# A nanobody against a DUF7683 domain

## The starting design

The starting design was a 121-residue nanobody (VHH) modeled against a DUF7683 domain-containing protein from Chitinophagaceae. All structures here were computed, and the effects on binding are estimates that no experiment has checked.

Target sequence: MGSKNLLDKLERVERTINIYRLSDDELIDEVNIDSISFESLTKIVPPPAEDPLLYDGYRLNAEQLKELNSQVDNKIDLRFDLFYYILVCGGVYNW

Starting nanobody: QVQLVESGGGLVQAGGSLRLSCAASGFTLSKYAVWWYRQAPGKEREWVAAIYDDGSYTWYADSVKGRFTISRDNAKNTVYLQMNSLKPEDTAVYYCNVKAPLRGGATEDYWGQGTQVTVSA

Co-folded model of the target and the binder:
């Protein structure tokens, strides 16, 4: 893994809801939510002034998750007794 | 080989206008959101404006809203910052920035060398 530049290898940018197990913080799943427009996303997760494009990770509360779930085709199973959910932005790279 | 190069800076009187360019080489800029930052002498670098990869969304710092416009020409691999109604407090080195998103919300930042903007009273 000696690549010094990622910029010429990026296939796409994607947004996911990452699902973590509360008991051990293990990443269980990544659910793509790119079907939700960025405009709609910012109404659900208002960007802070320092991160207007929501590039950081944001732990989602129940209200935000229920609203996101109402807009996706593949519903996320909401089990707050078992999991926590983080909105994440990431790159998909083509090596 | 990957490069960001800012241009278009200069000396201008207050109330004047400048158009900055950020040209990318060695990669396809249309895959990336682009930020403009600025840094005045003795101050920390601050963000100014951002544009999404397809140009569908733009954001501005409160200090420049209504005066600055970010745009992109993906066929030319270039992003622009149109600066109108310039004030002496806009004096700074202006940088463009591209972030390579990593897993887990982290990024790797790529910066140009900057272009100087000086606004005289």
């Amino acid at each position: 893994m000696g690549s010094k530049n990622l910029l010429d290898k990026l296939e796409r940018v994607e947004r996911t809801i990452n699902i973590y197990r509360l008991s051990d913080d293990e990443l269980i799943d990544e659910v793509n939510i790119d079907s939700i427009s960025f405009e709609s996303l910012t109404k659900i997760v208002p960007p802070p002034a320092e991160d207007p494009l929501l590039y950081d990770g944001y732990r989602l509360n129940a209200e935000q998750l229920k609203e996101l779930n109402s807009q996706v085709d593949n519903k996320i199973d909401l089990r707050f007794d078992l999991f926590y959910y983080i909105l994440v932005c990431g790159g998909v790279y083509n090596w | 080989q990957v490069q960001l190069v800012e241009s278009g800076g200069g000396l201008v009187q207050a109330g004047g206008s400048l158009r900055l360019s950020c040209a990318a080489s060695g990669f396809t800029l249309s895959k990336y959101a682009v930020w403009w930052y600025r840094q005045a002498p003795g101050k920390e670098r601050e963000w100014v404006a951002a544009i999404y990869d397809d140009g569908s969304y733009t954001w501005y710092a409160d200090s420049v809203k209504g005066r600055f416009t970010i745009s992109r020409d993906n066929a030319k691999n270039t992003v622009y910052l149109q600066m109108n109604s310039l004030k002496p407090e806009d004096t700074a080195v202006y940088y463009c920035n591209v972030k390579a998103p990593l897993r887990g919300g982290a990024t790797e930042d790529y910066w140009g060398q900057g272009t100087q903007v000086t606004v005289s009273a």

Residues are numbered sequentially along each chain, without an antibody numbering scheme. The nanobody's CDR1 lay against a helix near the target's N-terminus, with F27 on target L7 and D8, and Y32 on target L7 and L10. Framework V2 and the CDR3 residues V98, A100 and Y110 met the same region. CDR3 also reached the target's strands, where P101 rested on V13, G90 and G91, and R103 formed a salt bridge with target E30.

A largely aromatic group of nanobody residues (W35, W47, Y52, Y57 and W59) covered target F38 and the loop from A49 to Y55. Each mutant was made from, and compared with, the best design so far, called the template. All mutations were in the nanobody.

## Across the three CDRs

P101→S, in CDR3, came out far behind the template in the prediction. The proline had packed against target V13, G90 and G91, while its backbone hydrogen-bonded to G91 and Y93. With serine, the nanobody could not be placed reliably. Glycines leave a strand's backbone open to close approach, and a compact, nonpolar ring probably suited that surface while also stiffening the loop.

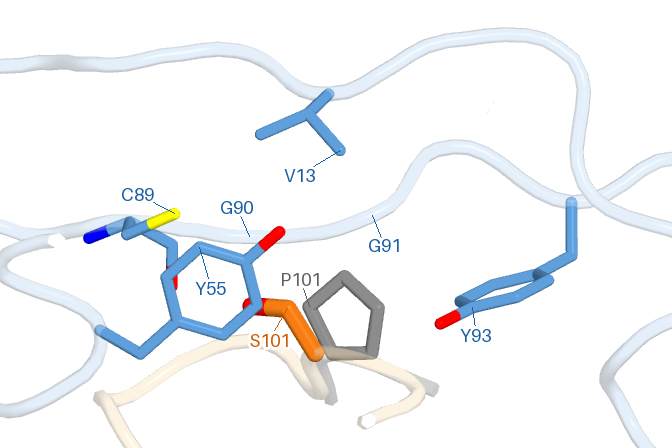
P101→S with target V13, G90, G91 and Y93, showing the old side chain in gray, the new one in orange and target residues in blue. The close-ups each come from a single predicted structure, whose polar contacts are dashed; only those that persist from model to model count as bonds in the text.

G26→A, in CDR1, left predicted binding essentially unchanged. Glycine and alanine both only grazed target D8, so the extra methyl group apparently had little to gain or disturb. Elsewhere, P101 picked up a contact with target C89. The glycine stayed.

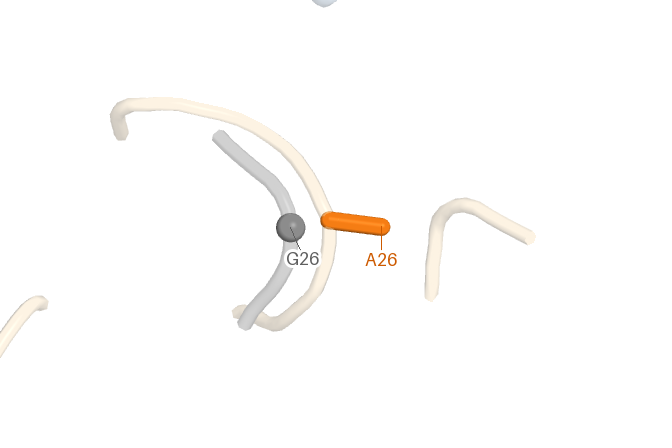
G26→A, with no target residue near enough to be drawn.

The next-door CDR1 mutation, F27→M, gave a far poorer predicted binder. Phenylalanine had lain against L7 and D8 on the target helix, and the mutant had no dependable docked structure. Methionine is also hydrophobic, but its flexible chain may have been a poor substitute for a broad, rigid ring, which could both cover the helix and support CDR1.

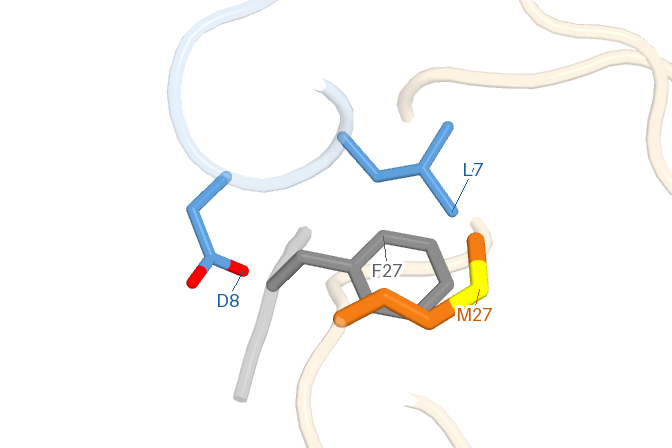
F27→M beside target L7 and D8.

With Y52→E in CDR2, the prediction was about level with the template. The tyrosine had hydrogen-bonded to target R15 and packed against target L53. Glutamate formed a salt bridge with R15 but gave up the leucine contact, while P101 again reached target C89. The gains and the loss may have canceled, and the mutation was not kept.

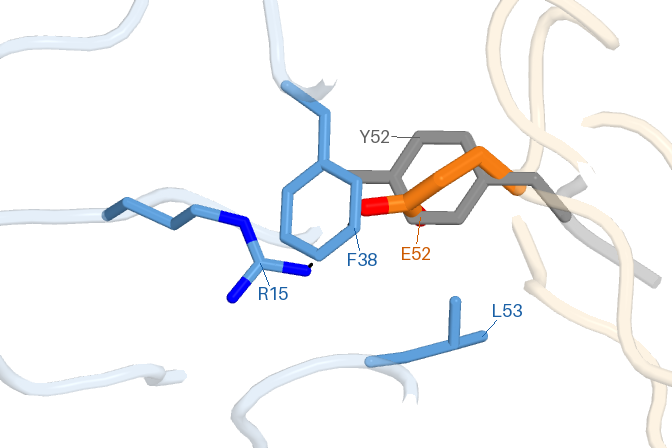
Y52→E near target R15, F38 and L53.

A33→Y, in CDR1, fell behind in the prediction. The alanine had made only faint contact with target L53 and Y55, and the tyrosine mutant did not settle into a trustworthy pose. Faint contact need not mean spare room: a large ring may have crowded the loop on which the nanobody's W35 rested.

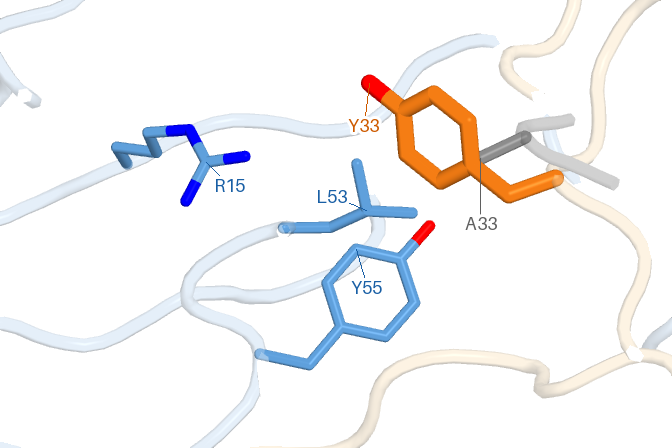
A33→Y with target R15, L53 and Y55.

G104→Y made no appreciable difference to predicted binding. This CDR3 glycine had just brushed target V88. Tyrosine extended toward target N18, Y20 and C89 as well, but touched all of them only lightly, so the added bulk seemed to find no firm seat. The starting design remained the template.

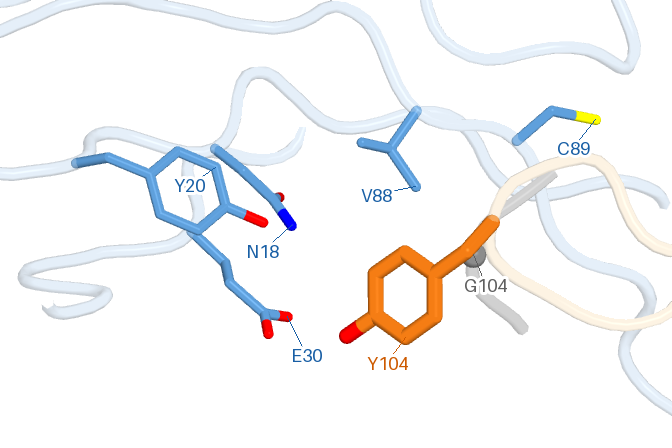
G104→Y beside target N18, Y20, E30, V88 and C89.

## CDR2 and the surface around target L53

The Y57→R mutant was a better predicted binder and became the template. The tyrosine had packed on target F38 and E39 and hydrogen-bonded to the E39 backbone, whereas the arginine held no consistent contact. Its own interactions therefore did not explain the gain.

Other parts of the nanobody did change. A33 now packed on target L53, and L102 formed a backbone hydrogen bond with target G91. Y52 left target R15 to lie against target F38, P52 and L53, hydrogen-bonding to the proline's backbone. Removing the ring at position 57 may have let the nanobody settle differently.

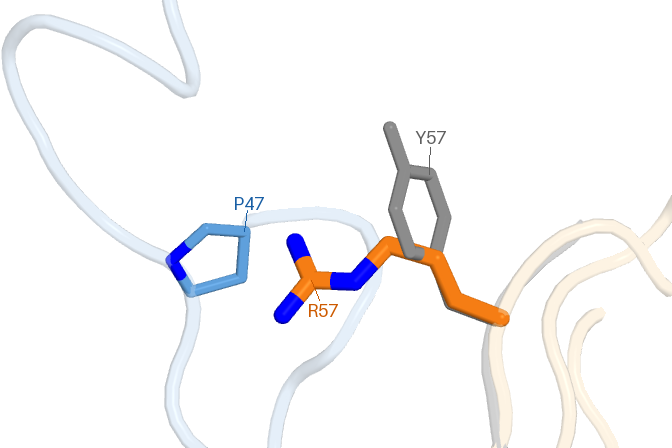
Y57→R near target P47, with the earlier nanobody superimposed on the new pose.

On this template, Y52→D came out ahead in the prediction and was carried forward. The short aspartate gave up the tyrosine's packing and hydrogen bond, leaving only a light touch on target L53. The newly acquired A33 and L102 contacts also disappeared. In exchange, R57 formed a salt bridge with target E39, and P101 packed on target C89.

The benefit was probably indirect, perhaps because a smaller side chain gave its neighbors room. Glutamate had been tried while position 57 was still tyrosine, so the two acidic residues could not be compared directly.

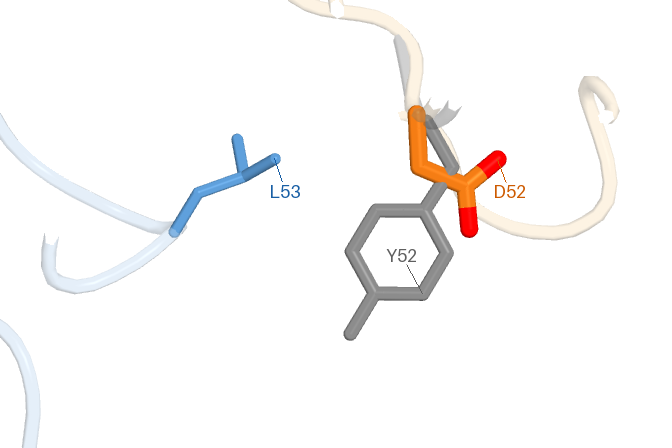
Y52→D beside target L53, with the earlier nanobody overlaid on the new pose.

## CDR3 between the helix and the strands

Y110→W neither helped nor hurt predicted binding to any clear degree. Tryptophan kept the tyrosine's packing on target L7 but lost its hydrogen bond to target N5, suggesting that either aromatic ring could cover the leucine. Elsewhere, the nanobody's K31 gained a salt bridge with target E11, while R57 lost its bridge to target E39. The template kept tyrosine.

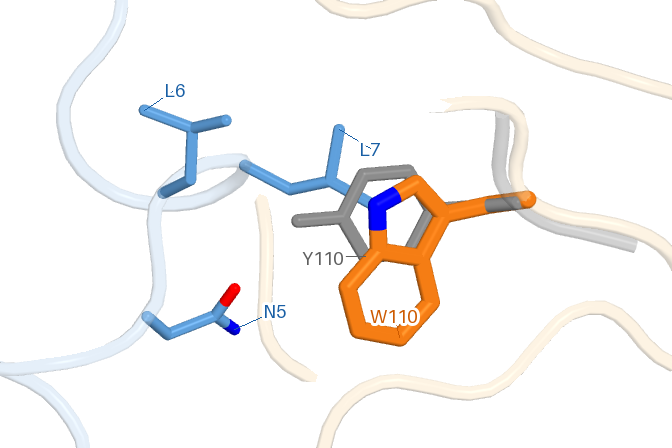
Y110→W against target N5, L6 and L7.

The L102→I mutant was roughly even with the template in the prediction and was also set aside. Leucine had skimmed target L6, C89 and G90, and isoleucine skimmed only L6 and C89. With so little packing here, moving the side chain's branch point probably mattered little. The bridge from K31 to target E11 appeared again, without an evident benefit.

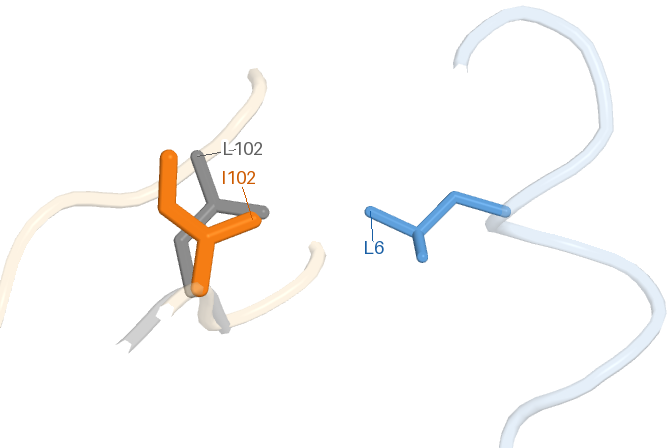
L102→I next to target L6.

P101→A produced a poorer predicted binder. In this template, the proline packed on target C89, G90 and G91, with a backbone hydrogen bond to Y93. Alanine retained that bond and the C89 and G90 contacts, but exchanged the packing on G91 for a backbone hydrogen bond. The added bond apparently could not make up for the ring's surface and rigidity.

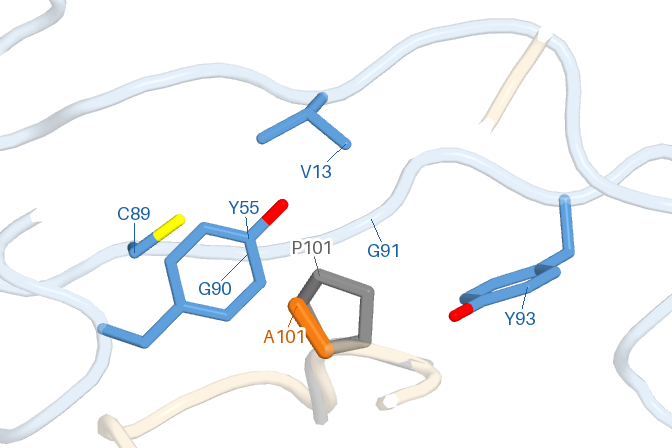
P101→A with target V13, C89, G90, G91 and Y93.

P101→E likewise came out behind in the prediction. Glutamate made the same contacts as alanine and also reached target Y55, while K31 gained packing on target L10. It too lacked the packing on G91, and it brought a charge to a mostly nonpolar patch. Since serine, alanine and glutamate had all fared worse, the likeliest common cause was the loss of proline's shape and backbone restraint. Proline stayed.

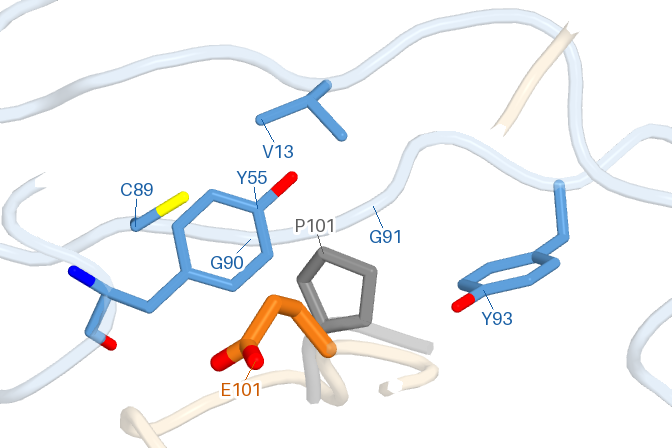
P101→E among target V13, Y55, C89, G90, G91 and Y93.

One position earlier, A100→P gave a poorer predicted binder. Alanine had packed on target L6, but proline met L7 instead, and the whole pose shifted. W35 lost its packing on target L53 and Y55, and W47 came off target P52. New contacts from A33 to target P52 and L53, and from W35 to the target A49 backbone, did not compensate. Two consecutive prolines may have forced CDR3 into a less suitable shape.

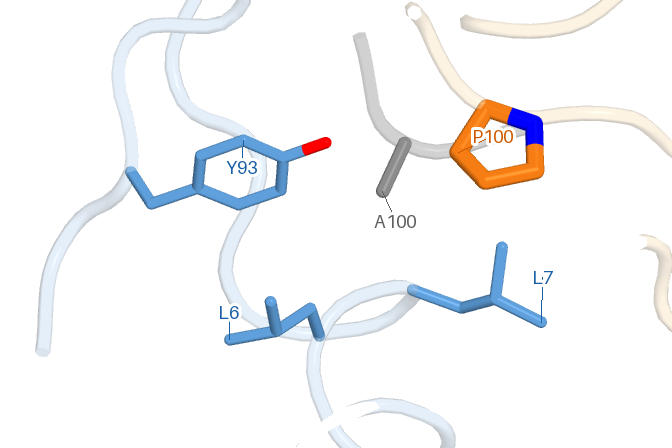
A100→P near target L6, L7 and Y93.

A100→V also finished behind the template in the prediction. Valine kept the contact with target L6 and added L7 and Y93, so lost packing was not the explanation. Both replacements were bulkier than alanine and more restrictive for the backbone, which suggested a tight site best served by a methyl group. Neither was adopted.

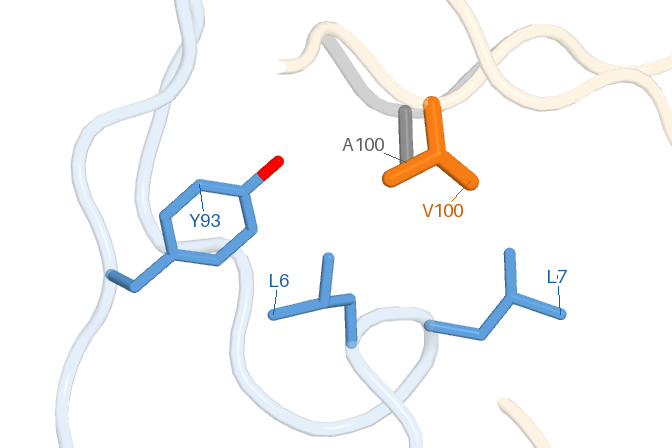
A100→V with target L6, L7 and Y93.

## Around the target's N-terminal helix

In CDR1, Y32→H came out ahead in the prediction and joined the template. Histidine preserved the tyrosine's hydrogen bond to the target L7 backbone and its packing on L7 and L10. Next door, K31 gained packing and a salt bridge with target E11, and P101 regained target V13. The smaller ring may have allowed a closer fit. The bridge alone was an unlikely explanation, since it had already appeared in mutants with no predicted gain.

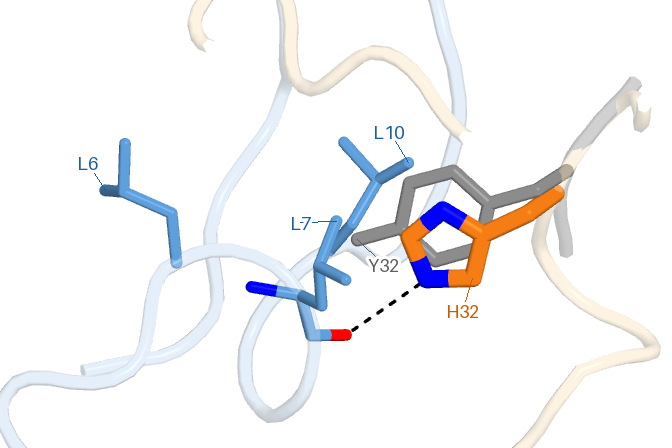
Y32→H against target L6, L7 and L10.

F27→T was a poorer predicted binder than the new template. Threonine still touched target L7 but no longer covered D8, and K31 lost its packing on target E11. A100 gained contact with target L7, and P101 with target L10, but this was not enough. Together with the methionine result, it pointed to a need for the aromatic ring, which was retained.

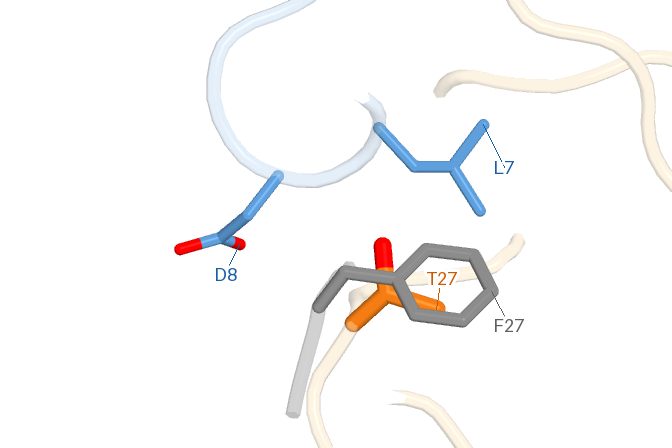
F27→T beside target L7 and D8.

For H32→W, predicted binding stayed about the same. Tryptophan also hydrogen-bonded to the target L7 backbone and packed on L7 and L10. K31 moved from target E11 to packing and a backbone hydrogen bond with L10. Y110 gained contact with target N5, while P101 lost its packing on target G91. That so large a ring matched histidine argued against size alone as the reason for histidine's edge over tyrosine, which the contacts left unresolved. Histidine remained in the template.

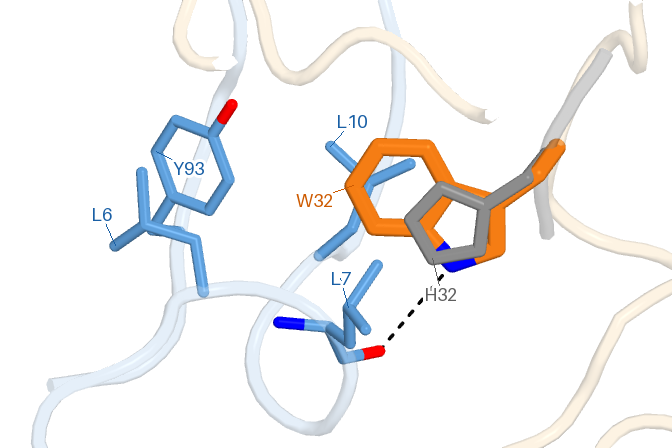
H32→W with target L6, L7, L10 and Y93.

E108→W, in CDR3, tied approximately with the template in the prediction. Glutamate had packed on target L6, whereas tryptophan lay against target S3, K4 and L7 and hydrogen-bonded to S3. T107 gained contact with target Y55 and Y110 with target K4, while V2 lost target N5. The end of the target chain may be too mobile for extra contacts there to count for much, and the mutation was not kept.

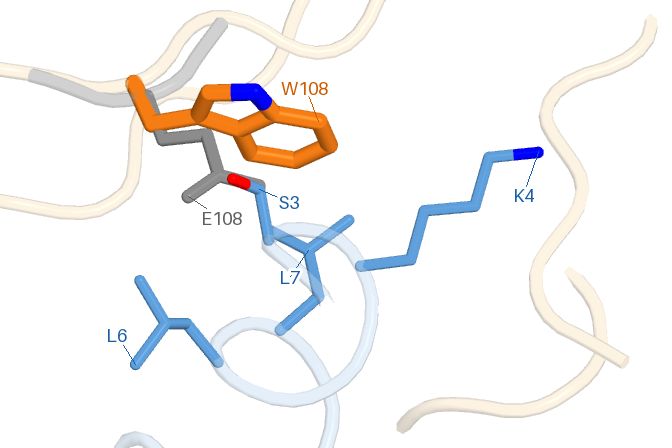
E108→W near target S3, K4, L6 and L7.

## The resulting interface

The best design carried Y32→H + Y52→D + Y57→R. It was a far better predicted binder than the starting design, and its interface was modeled with confidence. In that structure, R57 packed against target F38, and the earlier salt bridge to E39 was not among its contacts.

Final nanobody: QVQLVESGGGLVQAGGSLRLSCAASGFTLSKHAVWWYRQAPGKEREWVAAIDDDGSRTWYADSVKGRFTISRDNAKNTVYLQMNSLKPEDTAVYYCNVKAPLRGGATEDYWGQGTQVTVSA

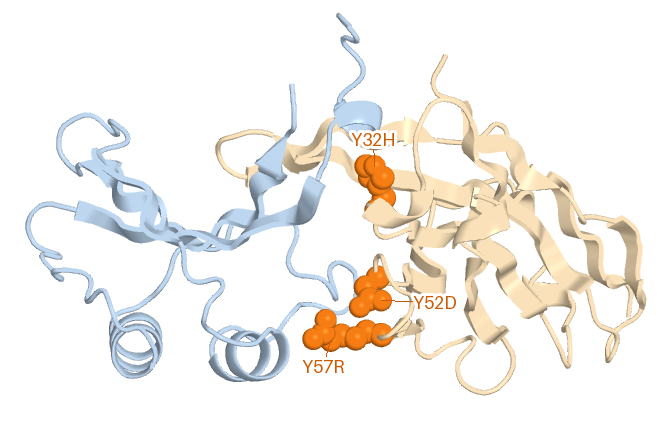
The final complex, with the target in pale blue, the nanobody in pale orange and the side chains that differ from the start as orange spheres.

## What the target wants from a binder

The predictions favored ring-shaped side chains against the target helix at L7, D8 and L10. That meant phenylalanine at nanobody position 27, histidine or tryptophan at 32, and tyrosine or tryptophan at 110. In CDR3, they favored a small alanine at 100 against target L6, followed by proline at 101 against V13 and C89 to G91, with its backbone bonded to Y93.

On the target loop from A49 to Y55, the nanobody's W35, W47, W59 and K99 supplied the packing, while K31 and R103 paired with target E11 and E30. None of these was mutated, so their importance was inferred only from the models. In CDR2, the predictions preferred arginine at 57 and, alongside it, aspartate at 52 over the original tyrosines, even though both made fewer direct contacts.

The changes to avoid were loss of the ring at 27 or 101 and added bulk at 33 or 100. Substitutions at the lightly engaged positions 26, 102 and 104, and a longer reach from 108 toward the target's N-terminus, brought no predicted gain.